The surface this nanobody covers on its target, a response regulator receiver domain protein from Burkholderiales, is a patch of leucines and phenylalanines contributed by strands and an adjoining helix, with loops and charged side chains around the rim. None of these binders has been made or assayed, so every structure and outcome is a prediction.

Target sequence: MDHTTTSDIAKSGATPLRIFLVEDSAAVRNLMIDTLSEIPGVVFAGFAEGEGDALKKIDAEPFDVLILDIELKEGNGMSLLRTLAEAHKPLNSLKIIFSNNVSNAFRNAGAKYGVRFFFDKSSEFTQLRDLLAALGTGLPDH

Starting nanobody: DVQLVESGGGLVQPGGSLRLSCAASESIFRYSSMAWYRQGPGEQRELVAVIMTSGNKLYADSVKGRFTISRDNAKNMVYLLMSNLRPEDTAVYYCNRGLRGPWGQGTQVTVSS

Folding the sequences together gives this model.
């Protein structure tokens, strides 16, 4: 039984959930950053516009969640995942694909590289947001 | 501080079912989203399922259609009903409120003939 006082409930500096986003559309990227940053306990550690850009930036700061678009003008998200695996850089992050087309073939390929969640951009942004809200740090979780 | 105690693991044959339980030590539980995680031999801990305070549920692709997360706020309990179990579901299962610890001891699930 936890007999926590009010001061204990307001626990010190819970570390926010840190997100790295790979998305080449500035409009989509900015909307995602603006909307998802409103979630308590969620911050963005960085973003990249393509596969090469991501490879340069992904080690700059620690992050908990990788959100990845398969469809990139430079490279693609699946190729990025393969490249990271081949470079022997295991990511401890939760890997999420957020893309306009998520076929079974893409799901199977992404799962091979440790992707656990796949969300369709056209219909499943709310599910992505809800997942991040549930994973964010802080109490109470509303 | 909230203590979370996992139970209900065991040895089960492929195709079988188990229900895991997660008991929380205080009522603050009802104001938190809750999640189940698992860690298989030599693997990193992975998120399996989430249940929000609203009752909405999300599942990792690997368990969709086989696992069901639920909660009983009056009893401060979270459950994971696992059906059609496969050897790759073998892991220590943990419940928690986020991606980070502290972690309990977990409950071992072993799927083997």
């Amino acid at each position: 039984m936890d007999h926590t006082t009010t001061s204990d409930i307001a626990k010190s500096g819970a570390t926010p959930l840190r997100i790295f986003l790979v998305e080449d559309s500035a409009a989509v990227r900015n909307l995602m950053i603006d909307t998802l940053s409103e979630i308590p306990g969620v911050v963005f550690a960085g973003f990249a516009e393509g596969e090469g850009d991501a490879l340069k930036k992904i080690d700059a700061e620690p992050f908990d969640v990788l959100i990845l678009d398969i469809e990139l003008k430079e490279g693609n998200g699946m190729s990025l995942l393969r490249t990271l695996a081949e470079a022997h850089k295991p990511l401890n992050s939760l890997k999420i694909i957020f893309s306009n087309n998520v076929s079974n073939a893409f799901r199977n390929a992404g799962a091979k590289y440790g992707v656990r969640f796949f969300f369709d951009k056209s219909s499943e942004f709310t599910q992505l947001r809800d997942l991040l809200a549930a994973l964010g740090t802080g109490l109470p979780d509303h | 501080d909230v203590q979370l105690v996992e139970s209900g693991g065991g040895l089960v044959q492929p195709g079988g079912s188990l229900r895991l339980s997660c008991a929380a030590s205080e009522s603050i539980f009802r104001y938190s989203s809750m999640a189940w995680y698992r860690q298989g031999p030599g693997e990193q801990r992975e998120l399996v399922a989430v249940i929000m305070t609203s009752g909405n549920k999300l599942y990792a692709d690997s368990v969709k259609g086989r696992f069901t997360i639920s909660r009983d706020n009056a009893k401060n309990m979270v459950y994971l009903l696992m059906s059609n179990l496969r050897p790759e579901d073998t892991a220590v299962y943990y419940c928690n409120r986020g991606l980070r610890g502290p972690w309990g001891q977990g409950t071992q699930v072993t799927v083997s003939s």

Numbering runs sequentially along each chain, not by an antibody scheme. All mutations are in the binder, and each design builds on the working design, meaning the best one so far.

## Design 1: CDR1 and CDR2

In p.Tyr31Thr/p.Ser33Lys/p.Thr53Tyr, the original Tyr31 rests against target His142, Ser33 sits on target Ala134, and Thr53 grazes target Asp141. The combination underperforms in silico and is dropped. No reliable binding geometry emerges. Lysine may be too large for the serine's spot, but the three effects cannot be separated.

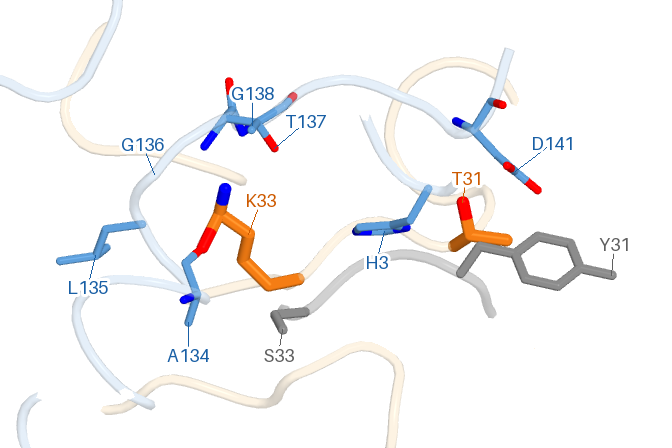
Mutations p.Ser33Lys and p.Tyr31Thr near target Ala134, Leu135 and Asp141, with old side chains gray, new ones orange and target residues blue. Dashes in these pictures mark polar contacts in a single prediction; some don't hold up in repeat predictions, and the text doesn't count them.

## Design 2: CDR2 and CDR3

Next is p.Leu58Ser/p.Tyr59Ile/p.Arg97Ala. Leu58 lies against target Gln127 and Leu131, Tyr59 brushes target Phe117, and Arg97 leans on target Leu139. The set is predicted to be deleterious and is discarded. The binder's placement becomes uncertain, perhaps because the shorter side chains bury less nonpolar surface.

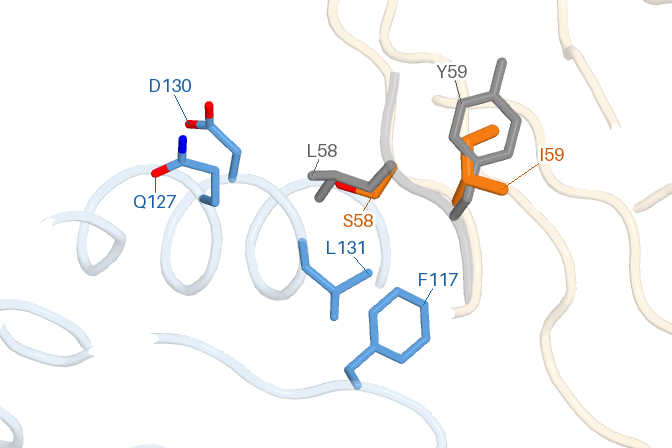
Mutations p.Leu58Ser and p.Tyr59Ile, overlaid on the earlier pose beside target Phe117, Gln127 and Leu131.

## Design 3: all three CDRs

With p.Ser32Gln/p.Tyr59Phe/p.Gly98Asp, the outgoing Ser32 has no consistent partner, while Tyr59 and Gly98 skim target Phe117 and Leu135, respectively. The result is computed to be unfavorable, so the starting sequence stays. There is no dependable pose to inspect, though a carboxylate beside a leucine is one plausible cost.

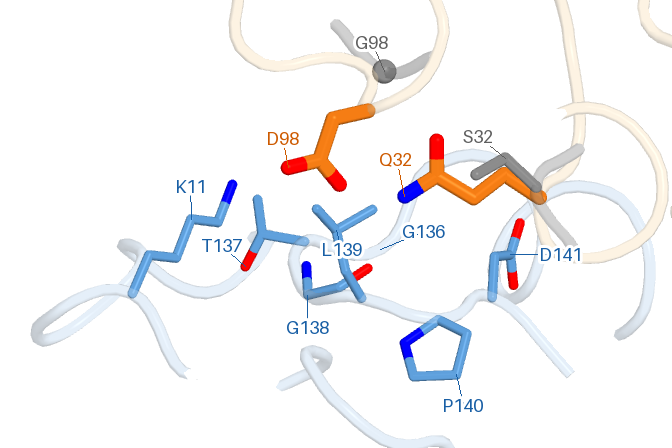
Mutations p.Ser32Gln and p.Gly98Asp, overlaid on the earlier pose near target Gly136 through Asp141.

## Design 4: position 53

The mutation p.Thr53Lys replaces the CDR2 threonine that grazes target Asp141. It is predicted to be beneficial and joins the working design. The lysine makes no lasting contact, so direct interactions do not explain the gain. Longer-range attraction to acidic target residues is a possibility.

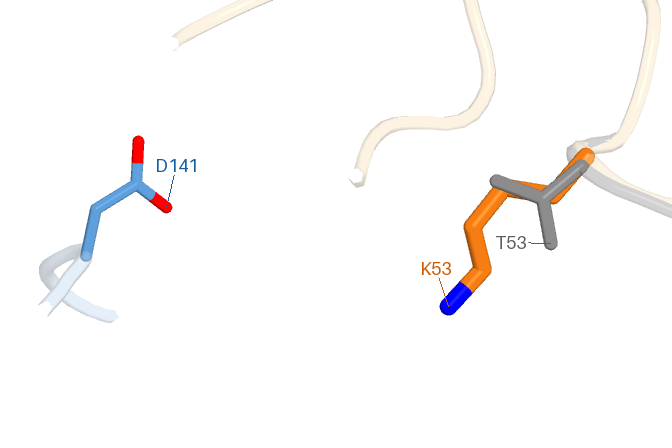
Mutation p.Thr53Lys with target Asp141.

## Design 5: position 27

In CDR1, p.Ser27Gly removes a side chain with no regular target contact. The change is predicted to be neutral and is not kept. Glycine finds no partner either, as fits a position outside the interface.

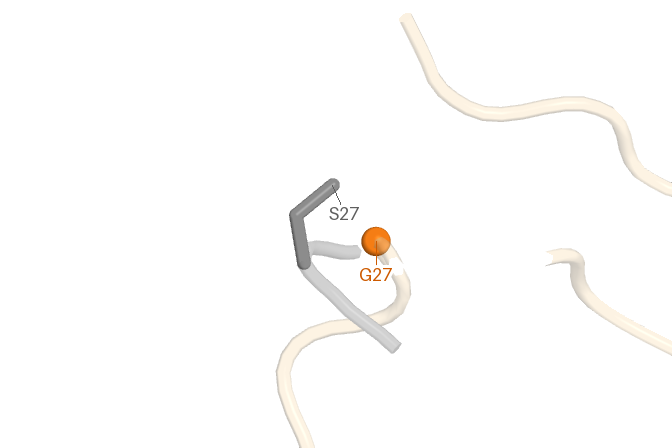
Mutation p.Ser27Gly, with the old binder overlaid on the new pose and no target residue near enough to draw.

## Design 6: position 58

Here p.Leu58Met alters the CDR2 leucine lying on target Gln127 and Leu131. It performs about equally in silico, and leucine stays. Methionine meets the same two helix residues, suggesting that one hydrophobic chain stands in for the other. Binder Tyr31 also picks up target Pro140, without evident benefit.

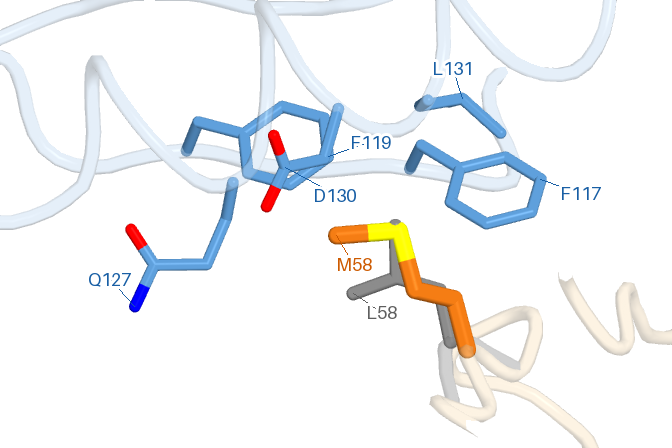
Mutation p.Leu58Met among target Phe117, Phe119, Gln127, Asp130 and Leu131.

## Design 7: position 97

The mutation p.Arg97Lys swaps a CDR3 arginine that now only brushes target Ala134, Thr137 and Leu139. The modelled interface holds about level, and arginine remains. Lysine keeps the charge and light contact with target Ala134 and Leu139, so the guanidinium group seems dispensable.

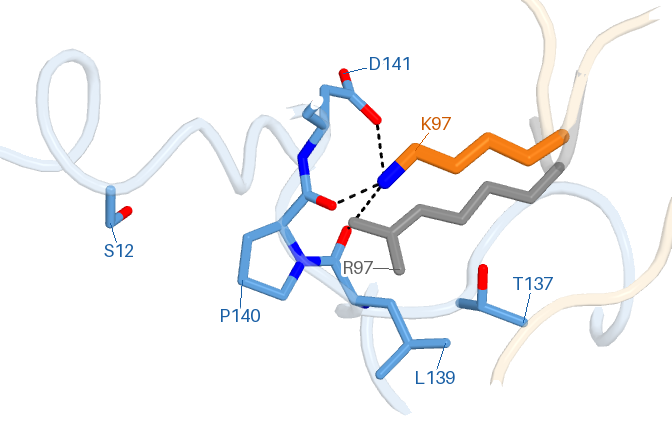
Mutation p.Arg97Lys near target Thr137, Leu139 and Asp141.

## Design 8: positions 52, 98 and 100

In p.Met52Gln/p.Gly98Asp/p.Arg100Leu, Met52 starts against target Asp130 and Gly98 skims target Leu135. Arg100 forms a salt bridge with target Asp64, lies along target Thr15, and hydrogen-bonds to the target backbone at Thr15 and Pro16. The trio is computed to be strongly unfavorable and is rejected. No trustworthy pose results. Leucine cannot make the arginine's polar bonds, but the other mutations may contribute too.

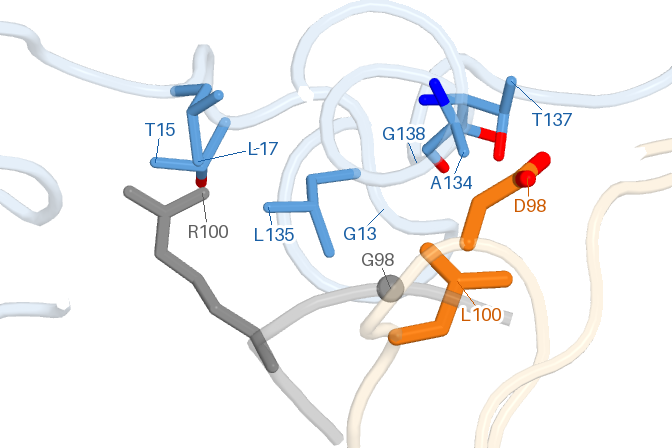
Mutations p.Arg100Leu and p.Gly98Asp, overlaid on the earlier pose near target Thr15, Leu17 and Leu135.

## Design 9: position 100

Alone, p.Arg100Ser changes the arginine linking CDR3 to target Thr15, Pro16 and Asp64. It underperforms badly in silico, so arginine stays. The binder can no longer be placed reliably. Serine probably lacks both the reach and the positive charge needed to join the loop backbone and the aspartate.

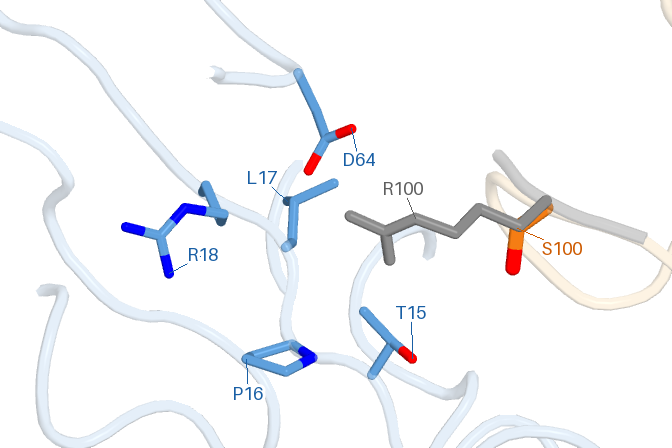
Mutation p.Arg100Ser, overlaid on the earlier pose beside target Thr15, Pro16 and Asp64.

## Design 10: positions 59, 97 and 100

The set p.Tyr59Trp/p.Arg97Tyr/p.Arg100Asn replaces that same arginine along with two light contacts, Tyr59 at target Phe117 and Arg97 at target Ala134, Thr137 and Leu139. It is predicted to be highly deleterious and is set aside. The binding geometry is unresolved. Losing Arg100 could suffice, since asparagine is also short and uncharged, although the new aromatics are not tested separately.

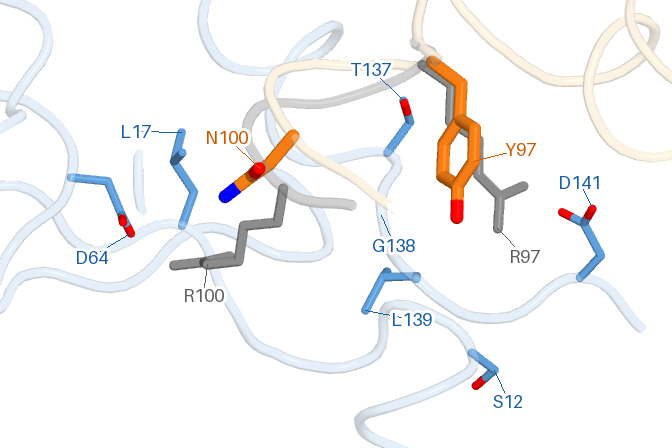
Mutations p.Arg100Asn and p.Arg97Tyr, overlaid on the earlier pose near target Leu17, Asp64 and Leu139.

## Design 11: serine at 99

With p.Leu99Ser, the residue replaced is a CDR3 leucine nestled against target Leu17 and Leu135. The modelled interface deteriorates sharply, and the mutation is dropped. No convincing pose remains, probably because a small polar group cannot cover those two leucines.

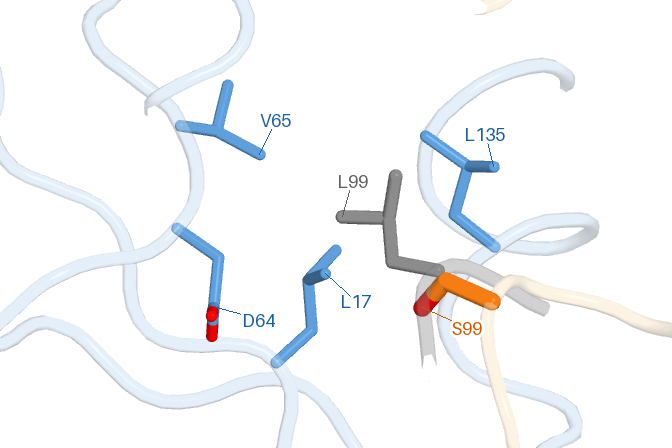
Mutation p.Leu99Ser, overlaid on the earlier pose by target Leu17, Asp64 and Leu135.

## Design 12: tryptophan at 99

The mutation p.Leu99Trp exchanges the same leucine at target Leu17 and Leu135. It outperforms the working design by a wide margin in silico and is carried forward. Tryptophan keeps both partners and adds target Asp64, Ser93 and Leu94, with a hydrogen bond to Asp64 and a backbone-to-backbone one to Leu135. The broad indole appears to fill space that leucine leaves empty.

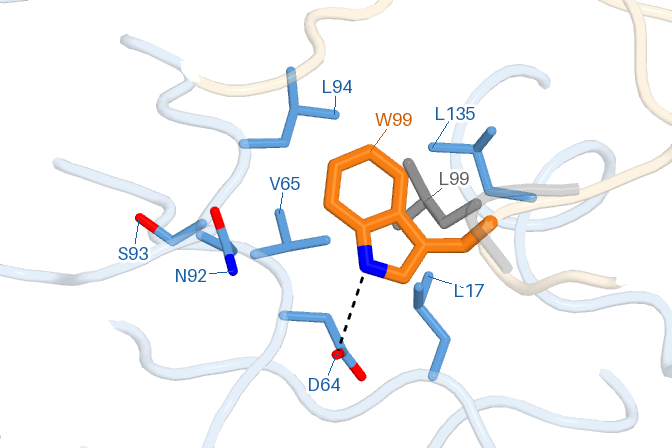
Mutation p.Leu99Trp among target Leu17, Asp64, Ser93, Leu94 and Leu135.

## Design 13: positions 31, 34 and 58

In p.Tyr31Ser/p.Met34Leu/p.Leu58Ile, neither CDR1 residue has a persistent target contact at this stage, while Leu58 meets target Gln127 and Leu131. The modelled interface improves, and all three mutations are kept. Ile58 retains those partners and adds target Phe117, Phe119 and Asp130, and binder Met52 gains target Ala134. Binder Ser31 and Leu34 remain unengaged. Isoleucine's branching may fit between strand and helix better than leucine or methionine, but the gain belongs to the trio.

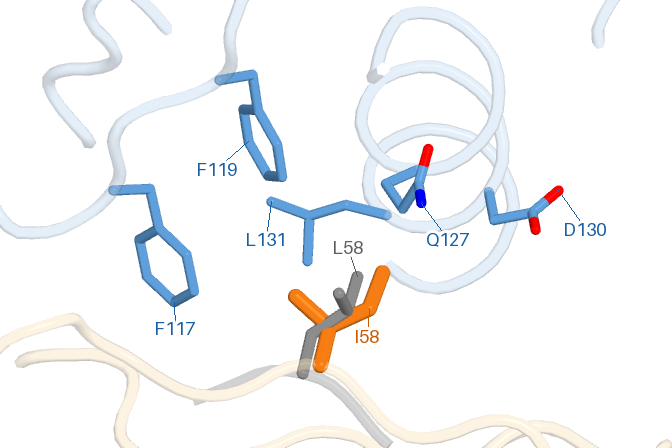
Mutation p.Leu58Ile among target Phe117, Phe119, Gln127, Demp130 and Leu131.

## Design 14: position 31

Back in CDR1, p.Ser31Lys replaces a serine with no stable partner. The effect is computed to be neutral, and serine stays. Lysine does not engage the target either, and binder Met52 loses target Ala134, which suggests that this contact matters little.

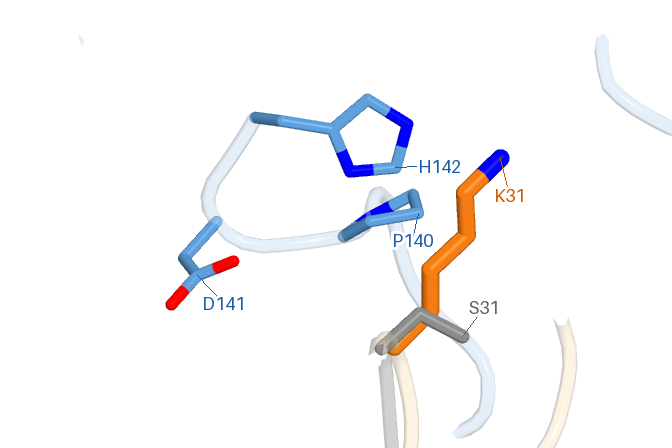
Mutation p.Ser31Lys near target Pro140, Asp141 and His142.

## Design 15: isoleucine at 99

The mutation p.Trp99Ile replaces the tryptophan that touches target Leu17, Asp64, Leu94 and Leu135. It is predicted to be severely deleterious, so tryptophan is retained. Isoleucine holds only target Leu17 and Asp64, losing Leu94, Leu135 and the backbone hydrogen bond. Taken with serine and leucine, this implies that the site rewards size as well as hydrophobicity.

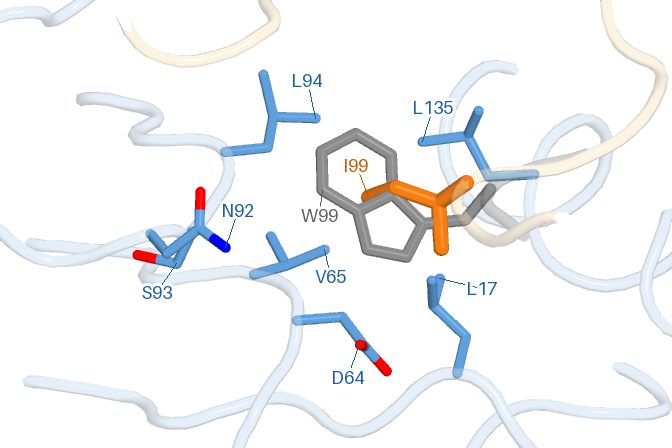
Mutation p.Trp99Ile among target Leu17, Asp64, Leu94 and Leu135.

## What the predictions favor

The best overall is design 13, which carries p.Tyr31Ser/p.Met34Leu/p.Thr53Lys/p.Leu58Ile/p.Leu99Trp and far outperforms the starting nanobody in silico.

Final sequence: DVQLVESGGGLVQPGGSLRLSCAASESIFRSSSLAWYRQGPGEQRELVAVIMKSGNKIYADSVKGRFTISRDNAKNMVYLLMSNLRPEDTAVYYCNRGWRGPWGQGTQVTVSS

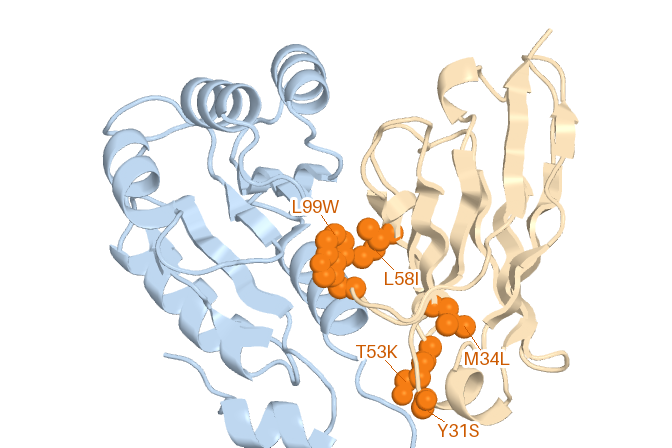
The final complex, with the target pale blue, the binder pale orange and side chains that differ from the start as orange spheres.

The clearest predicted preferences lie in CDR3. They are a large aromatic at binder position 99, spanning target Leu17, Leu94 and Leu135, and arginine at 100, joining target Asp64 to the backbone of Thr15 and Pro16. In CDR2, the models favor lysine at 53 and a hydrophobic residue at 58, with isoleucine supported only as part of a combination.

The framework also contributes, although no mutation tests these contacts. Binder Leu47 and Ala60 cover target Phe117, while binder Glu46 and Asp61 form salt bridges with target Arg116 and Arg107, respectively.

Binder positions 27 and 31 look tolerant, and 97 accepts lysine. The predictions argue against shrinking residue 99 or putting a shorter, uncharged residue at 100. More tentatively, they disfavor serine at 58 and aspartate at 98, which appear only alongside other mutations.